# Side-chain replacements in a minibinder for ribosomal protein bL25

The starting design was a helical minibinder of 74 residues, set with its first and third helices against large ribosomal subunit protein bL25 from Puniceicoccales.

Target: MSEHILSVSTREGQGRGFARRLRAQGSIPAVIYGKSGSNKLAVTEKDFLLLMREIGGSATIVTLENDKGGKTTTLIQAVQRNPRTDRFEHIDFLEVSANQTITAHIPVHTHGEAKGVKTGGGSLEISLHEVEVSCLPKDLPEQIDLDVSGLDIGNTIHVAGLPEIKGVTYQGDPETVVVICNAPMAEEATDSAEGEETAEGEKPGEEA

Starting design: PEWERQYRRMLRELLEHAREFFEDYDEEEAFRDFRRFYRRITRNARTEDQYWEAFQRALQLFIEYREEIYRRRQ

The two are predicted to dock like this:
Amino acid sequence: MSEHILSVSTREGQGRGFARRLRAQGSIPAVIYGKSGSNKLAVTEKDFLLLMREIGGSATIVTLENDKGGKTTTLIQAVQRNPRTDRFEHIDFLEVSANQTITAHIPVHTHGEAKGVKTGGGSLEISLHEVEVSCLPKDLPEQIDLDVSGLDIGNTIHVAGLPEIKGVTYQGDPETVVVICNAPMAEEATDSAEGEETAEGEKPGEEA
Amino acid sequence: PEWERQYRRMLRELLEHAREFFEDYDEEEAFRDFRRFYRRITRNARTEDQYWEAFQRALQLFIEYREEIYRRRQ
């Protein structure tokens, strides 16, 4: 289990104006949710940036150290970013305990070269970049490593085909597609787009 | 039970904290929707751990709704 520590402070203020001032001061508003209730926190943007670089955006157990003393084991539940500035807007932490299962979204990383790509000229498409899992905090994987080397053109790997990990249960529909090995595209696939699409159902006279 | 009231209070606090993030629009409707959802998924819950799991699902859905509203306002 990787140990990640993040310093936080308790805040009394709330509301949009307070949050905007907090961000202007170089901090990010945050909330921790737990069985004992919820608490409003602040995290310096600098400290959080360093943490995010260390964990790479994975679902990760982070120990929060409060400025009033005390440590709380948490899962980063959500990180909101401003789409215009890419700055952090808000962070949600979920308090976790060693004896309780948690639900998290775990990134899928493929490895190996699909047989359909290597020998068949196809391409690999990742349809589901994250999967939802349920596990105890100690069993939380940072990523799901999926070997695609045996995948031929026209074949798929569903959630049910993901590797088994000790203590981890995949959630959701087991028939959901995770990766597909697609057949080679026709030459000049871009030129066969809507403007030149003349395949089965084309209306060439209408594209003028 | 006492922990059921605790989890319901946590859900309401969730909406209050999200106001730091949202425009001043009526969040009570969203709160009612997620509260109704929470009650539906806990109808057959018998243990505190089952309510905790249900809260985690409700929290995730609330966060997704919050992100959807934020995206629409861009």

On binder helix 1, L14 lay against target Y33, E13 hydrogen-bonded to target S38, and E23 paired with target R16. On helix 3, W52, F55, L59 and I63 covered a surface including target Y33, Q77 and L94, flanked by salt bridges from E48 and D49 to target K35 and from R66 to target D92.

All structures and binding outcomes here were computed from predicted complexes, and none was measured. Each candidate was made from, and compared with, the best design so far, called the baseline.

## Y7K/E23I/E48P/L59R

The modelled interaction became much weaker. No reliable pose emerged, so any explanation is inference. E23I and E48P removed the acids paired with target R16 and K35, proline may have strained helix 3, and L59R put a charge where leucine had rested on target Y33.

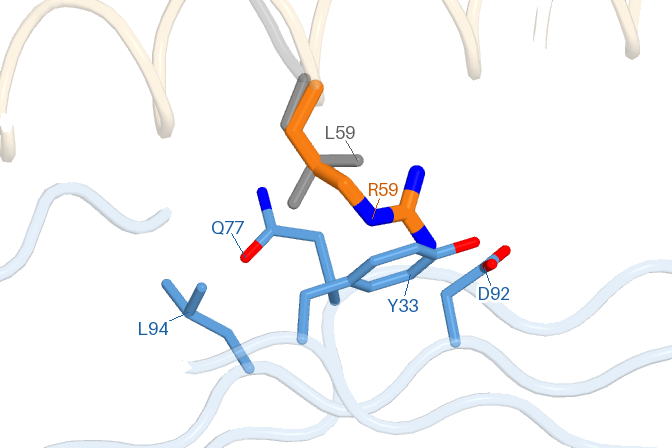
L59R laid onto the earlier pose near target Y33, Q77, D92 and L94, with the old side chain gray, the new one orange and target residues blue. Here and below, any dashes link polar atoms that lie close in one sampled model; the text counts only contacts that most of the models share.

## L14F/E23S/E48D/R66H

This candidate's modelled interaction was far weaker, and its placement was uncertain. Serine and a mostly neutral histidine would be poor substitutes in the salt bridges to target R16 and D92, while binder F14 may have crowded target Y33.

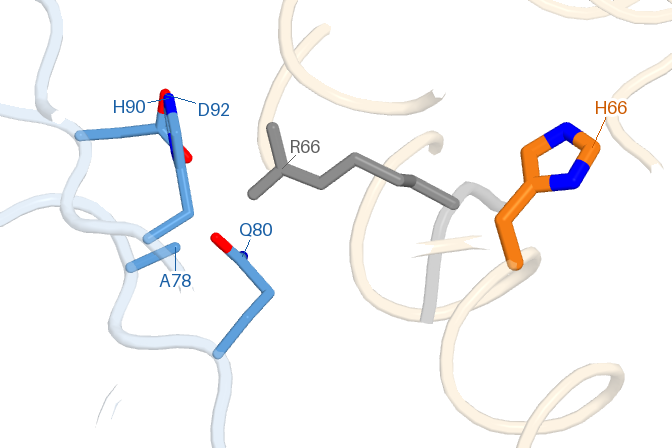
R66H with target A78, Q80, H90 and D92.

## Y7F/D49Q/Q60R

The modelled interaction was essentially unchanged, and the baseline was kept. Binder F7 still touched target K35, and R60 still lay on target H105. Binder Q49 gave up the salt bridge to target K35 but added hydrogen bonds to target T101, possibly an even trade.

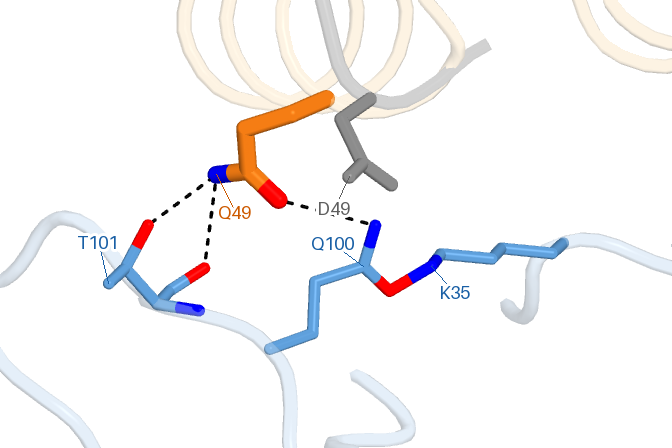
D49Q with target K35, Q100 and T101.

## H17G/E23D/F55M/R66K

These replacements weakened the modelled interaction. Binder D23 and K66 preserved the salt bridges to target R16 and D92. However, G17 lost histidine's packing on target V31 and K40, and M55 no longer held target Y33, suggesting that the two rings had supplied useful surface.

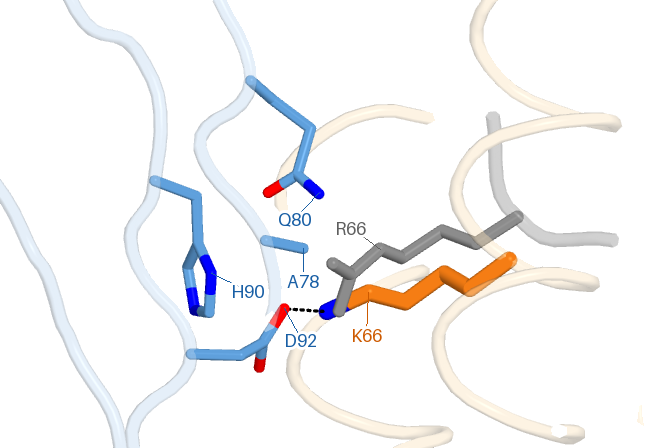
R66K with target A78, Q80, H90 and D92.

## E13W/F21I/R57N/R66N

A much weaker modelled interaction resulted, without a dependable pose. Binder E13 had hydrogen-bonded to target S38, a role ill suited to bulky tryptophan, and N66 lacked the charge to pair with target D92. Either change could have contributed.

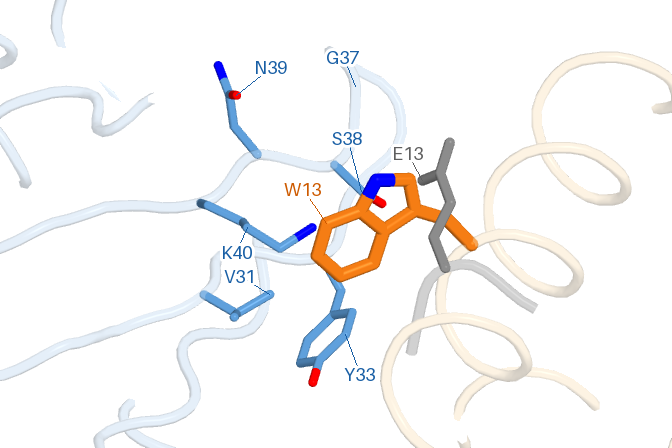
E13W with target V31, Y33, G37, S38 and K40.

## F21V/I63Q/E67L/Y70F

Here the modelled interaction weakened. Binder V21 kept target H90 but lost Q80, which binder L67 only grazed. Binder Q63 retained target A78 alone, where isoleucine had also covered Q77 and D92. Binder F70 still met target P83, so thinner packing around Q77–Q80 was a plausible cause.

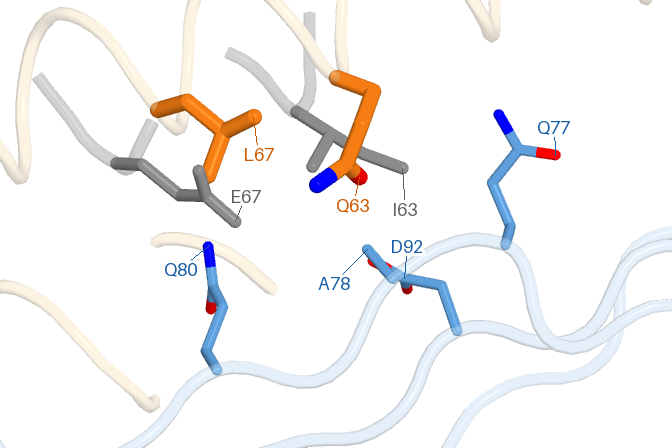
I63Q and E67L with target Q77, A78, Q80 and D92.

## E13W/R57F/L59F/Y70H

The candidate was far weaker than the baseline in its modelled interaction. It could not be placed with confidence. Tryptophan again displaced the glutamate that had bonded to target S38, and phenylalanine may have been too large for leucine's space against target Y33 and Q77.

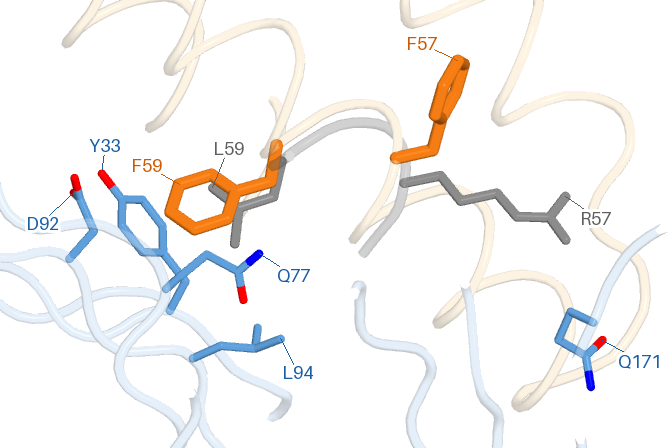
L59F and R57F with target Y33, Q77, D92, L94 and Q171.

## L14Y/E20Q/D49N

The modelled interaction weakened sharply, leaving no trustworthy pose. The amides at binder positions 20 and 49 removed charges that had paired with target R11 and K35. Because D49Q had been tolerated in another candidate, E20Q or the bulkier Y14 beside target Y33 seemed likelier causes.

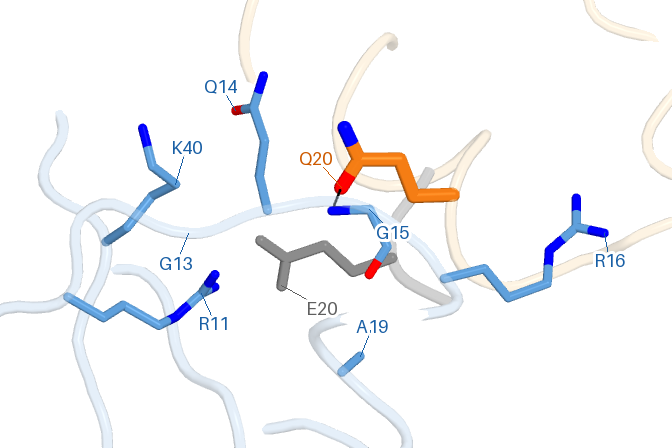
E20Q with target R11, G15, R16, A19 and K40.

## M10H/E13Q/Y70H

This set gave a weaker modelled interaction. Binder H10 hydrogen-bonded to the backbone of target G34 and G37, and Q13 kept the bonds to target S38. Those contacts apparently did not make up for losses elsewhere: binder H70 left target P83, D49 lost target Q100, and I63 lost target Q77.

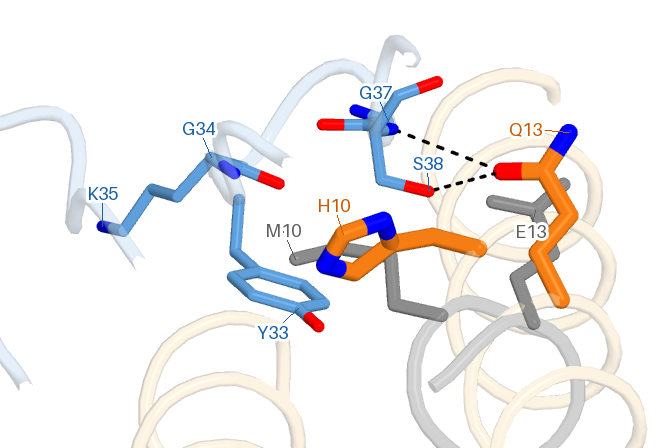
M10H and E13Q with target Y33, G34, K35, G37 and S38.

## H17F/R19L/R66K/E67D

The modelled interaction was weaker, and the binder's position was unresolved. Binder F17 placed a larger, nonpolar ring where histidine had met target V31 and K40, and D67 may have been too short to reach target Q80.

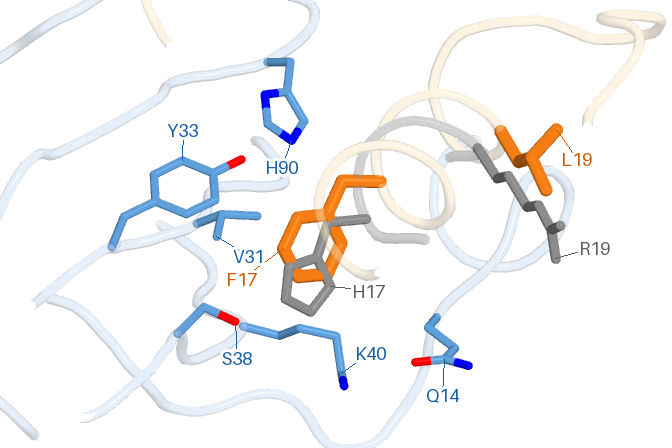
H17F and R19L with target Q14, V31, Y33, S38, K40 and H90.

## E13D/L59A/R66K

With each side chain shortened, the modelled interaction grew weaker. No firm pose was obtained. Binder A59 would leave a gap against target Y33 and Q77, and D13 might fall short of target S38. Lysine at position 66 had previously kept the bridge to target D92.

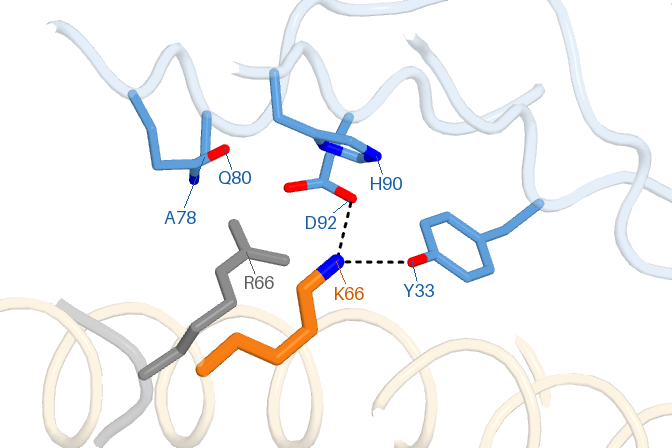
R66K with target Y33, A78, Q80, H90 and D92.

## Y7Q/E48D/F55D/Q60H

Together these made the modelled interaction weaker. Binder D48 still paired with target K35, and H60 added a hydrogen bond to target Q77. But binder Q7 scarcely reached target K35, and D55 lost contact with target Y33, probably because a short acid cannot stand in for a nonpolar ring.

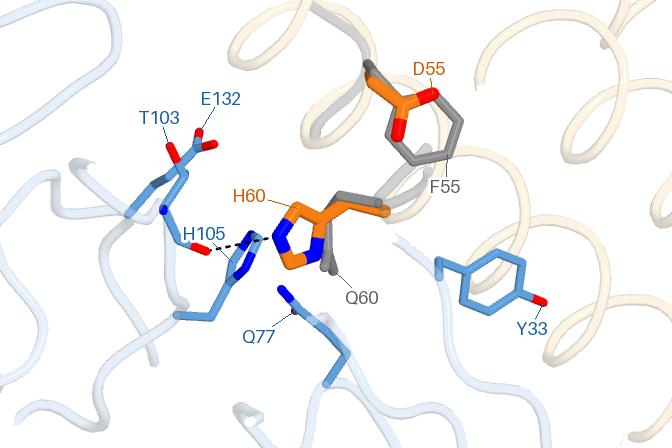
Q60H and F55D with target Y33, Q77, T103, H105 and E132.

## Y7F/E20D/F55L

Although conservative, these replacements left the modelled interaction much weaker. No convincing pose was found. Y7F had been tolerated before, which pointed tentatively to the reduced reach of binder D20 toward target R11, or of L55 toward target Y33.

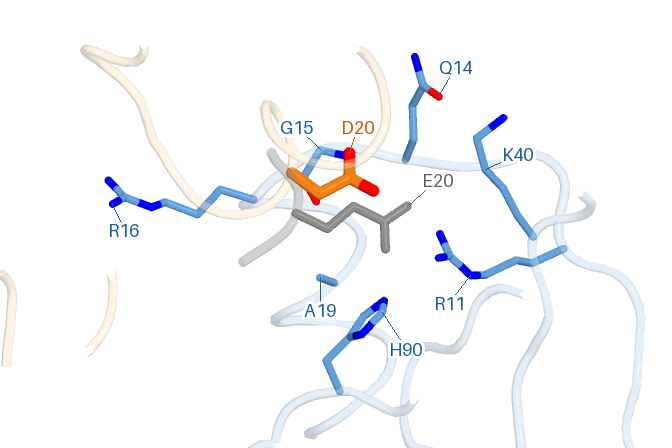
E20D with target R11, G15, R16, A19 and K40.

## D49Q/W52F/Q60R/I69V

The modelled interaction became much stronger, and this candidate became the baseline. The pose shifted. Binder F52 left target G34 and K35 and settled against L94, Q100 and I102. Binder Q49 bonded to the backbone of target T101, while R60 hydrogen-bonded to target H105 and paired with E132. Binder Y7 gained a hydrogen bond to target Q100, and V69 made no lasting contact.

D49Q and Q60R had made little difference alongside Y7F. The smaller ring at position 52 may therefore have allowed a better fit, though I69V and the retained Y7 hydroxyl also distinguished this candidate.

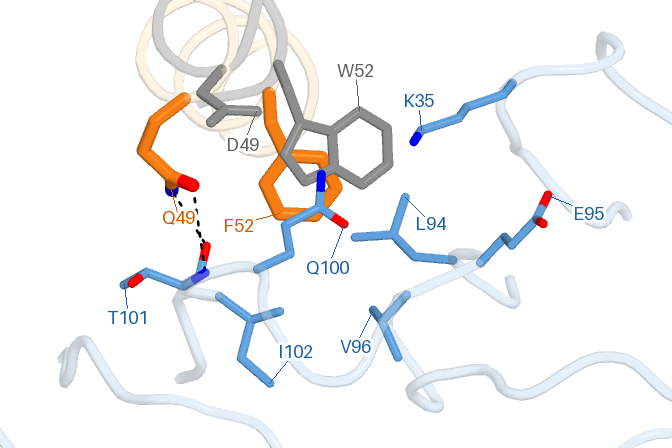
W52F and D49Q with target K35, L94, Q100, T101 and I102.

## Q6E/Y7F/H17P/F52M

Against the new baseline, the modelled interaction was far weaker. The pose was indeterminate. Proline probably disrupted helix 1 where H17 had met target Y33. Binder F7 lacked the hydroxyl for bonding to target Q100, and flexible M52 replaced the ring seated on target L94 and I102.

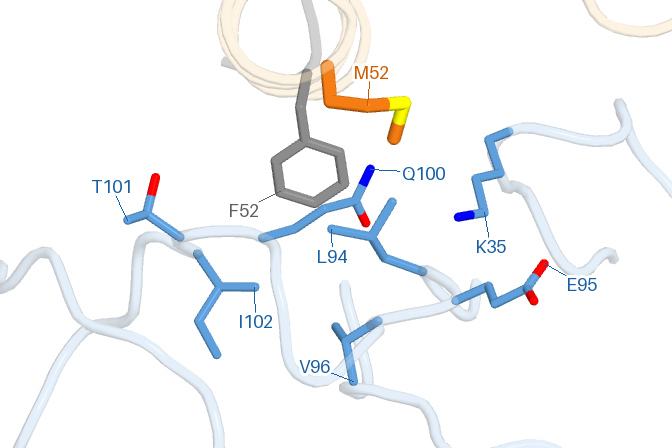
F52M with target K35, L94, V96, Q100 and I102.

## E29R/R57A/Y70L

This combination strengthened the modelled interaction and was carried forward as the baseline. The replaced residues' contacts did not explain the gain: binder positions 29 and 57 had no steady target partner before or after, and L70 only brushed target Q80, where tyrosine had packed. Elsewhere, binder L14 gained contact with target Y33 and L59 with target L94, suggesting an indirect improvement in fit.

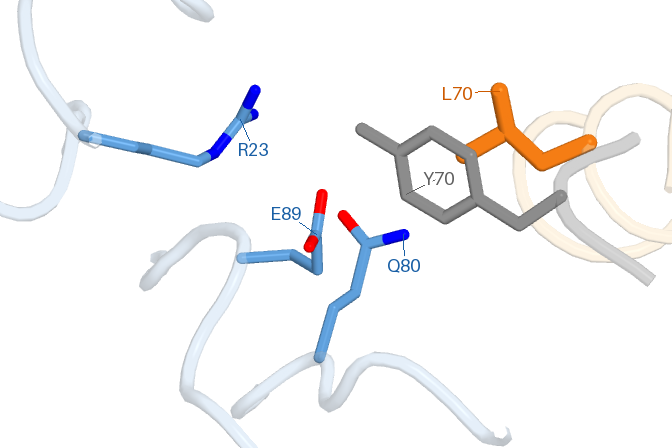
Y70L with target R23, Q80 and E89.

## R46H/Y51F/E53D

A large weakening of the modelled interaction followed. None of the original residues had steadily touched the target, and binder D53 merely grazed target T101, so direct contacts offered little explanation. Binder H17 lost target Y33 and D24 lost its backbone bond to target R16, perhaps through a subtle change in helix packing.

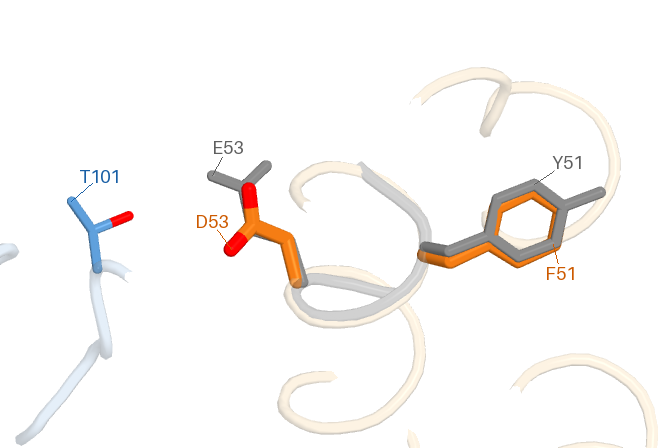
E53D and Y51F with target T101.

## Y7L/Q56N/R66K

The modelled interaction turned much weaker. Binder L7 lost target K35 and Q100. The shorter N56 still touched target T103 but lost glutamine's hydrogen bonds to Q77 and T103 and its packing on L94. Binder K66 kept the bridge to target D92, so the other replacements were the likelier causes.

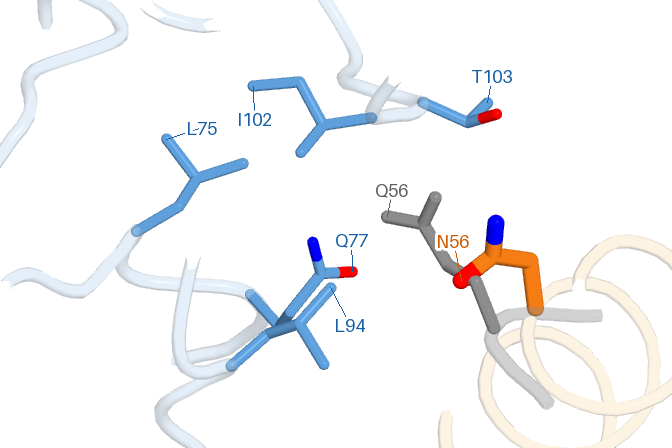
Q56N with target L75, Q77, L94, I102 and T103.

## The final design and what the target favors

The best design combined D49Q/W52F/Q60R/I69V with E29R/R57A/Y70L. Its modelled interaction was much stronger than that of the starting design, and its interface was predicted with confidence.

Final design: PEWERQYRRMLRELLEHAREFFEDYDEERAFRDFRRFYRRITRNARTEQQYFEAFQAALRLFIEYREEVLRRRQ

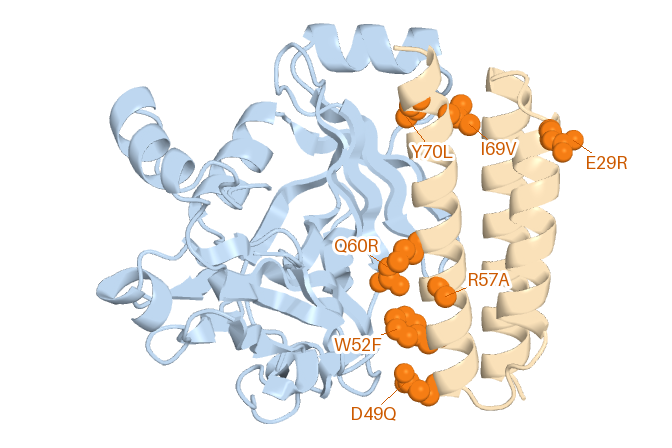
The final complex, with the target pale blue, the binder pale orange and side chains that differ from the start shown as orange spheres.

The predictions favored a closely fitted, largely nonpolar center. Binder L14, H17, F55 and L59 surrounded target Y33, F52 covered target L94 and I102, and I63 lay over target Q77 and A78. Around these, they favored polar side chains with sufficient reach: binder Y7 for target Q100, E13 for S38, Q49 for T101, Q56 for Q77 and T103, and R60 for T103 and H105. Complementary charges completed the interface, with binder D24, E48 and R66 facing target R16, K35 and D92, respectively.

Because replacements always came in groups, the individual preferences remain inferences. The predictions argued against prolines in the contacting helices, charge at binder positions 55 and 59, changes of size around target Y33, and shortening Q56. They also suggested caution with residues outside the interface, where even mild replacements accompanied a large loss of predicted binding.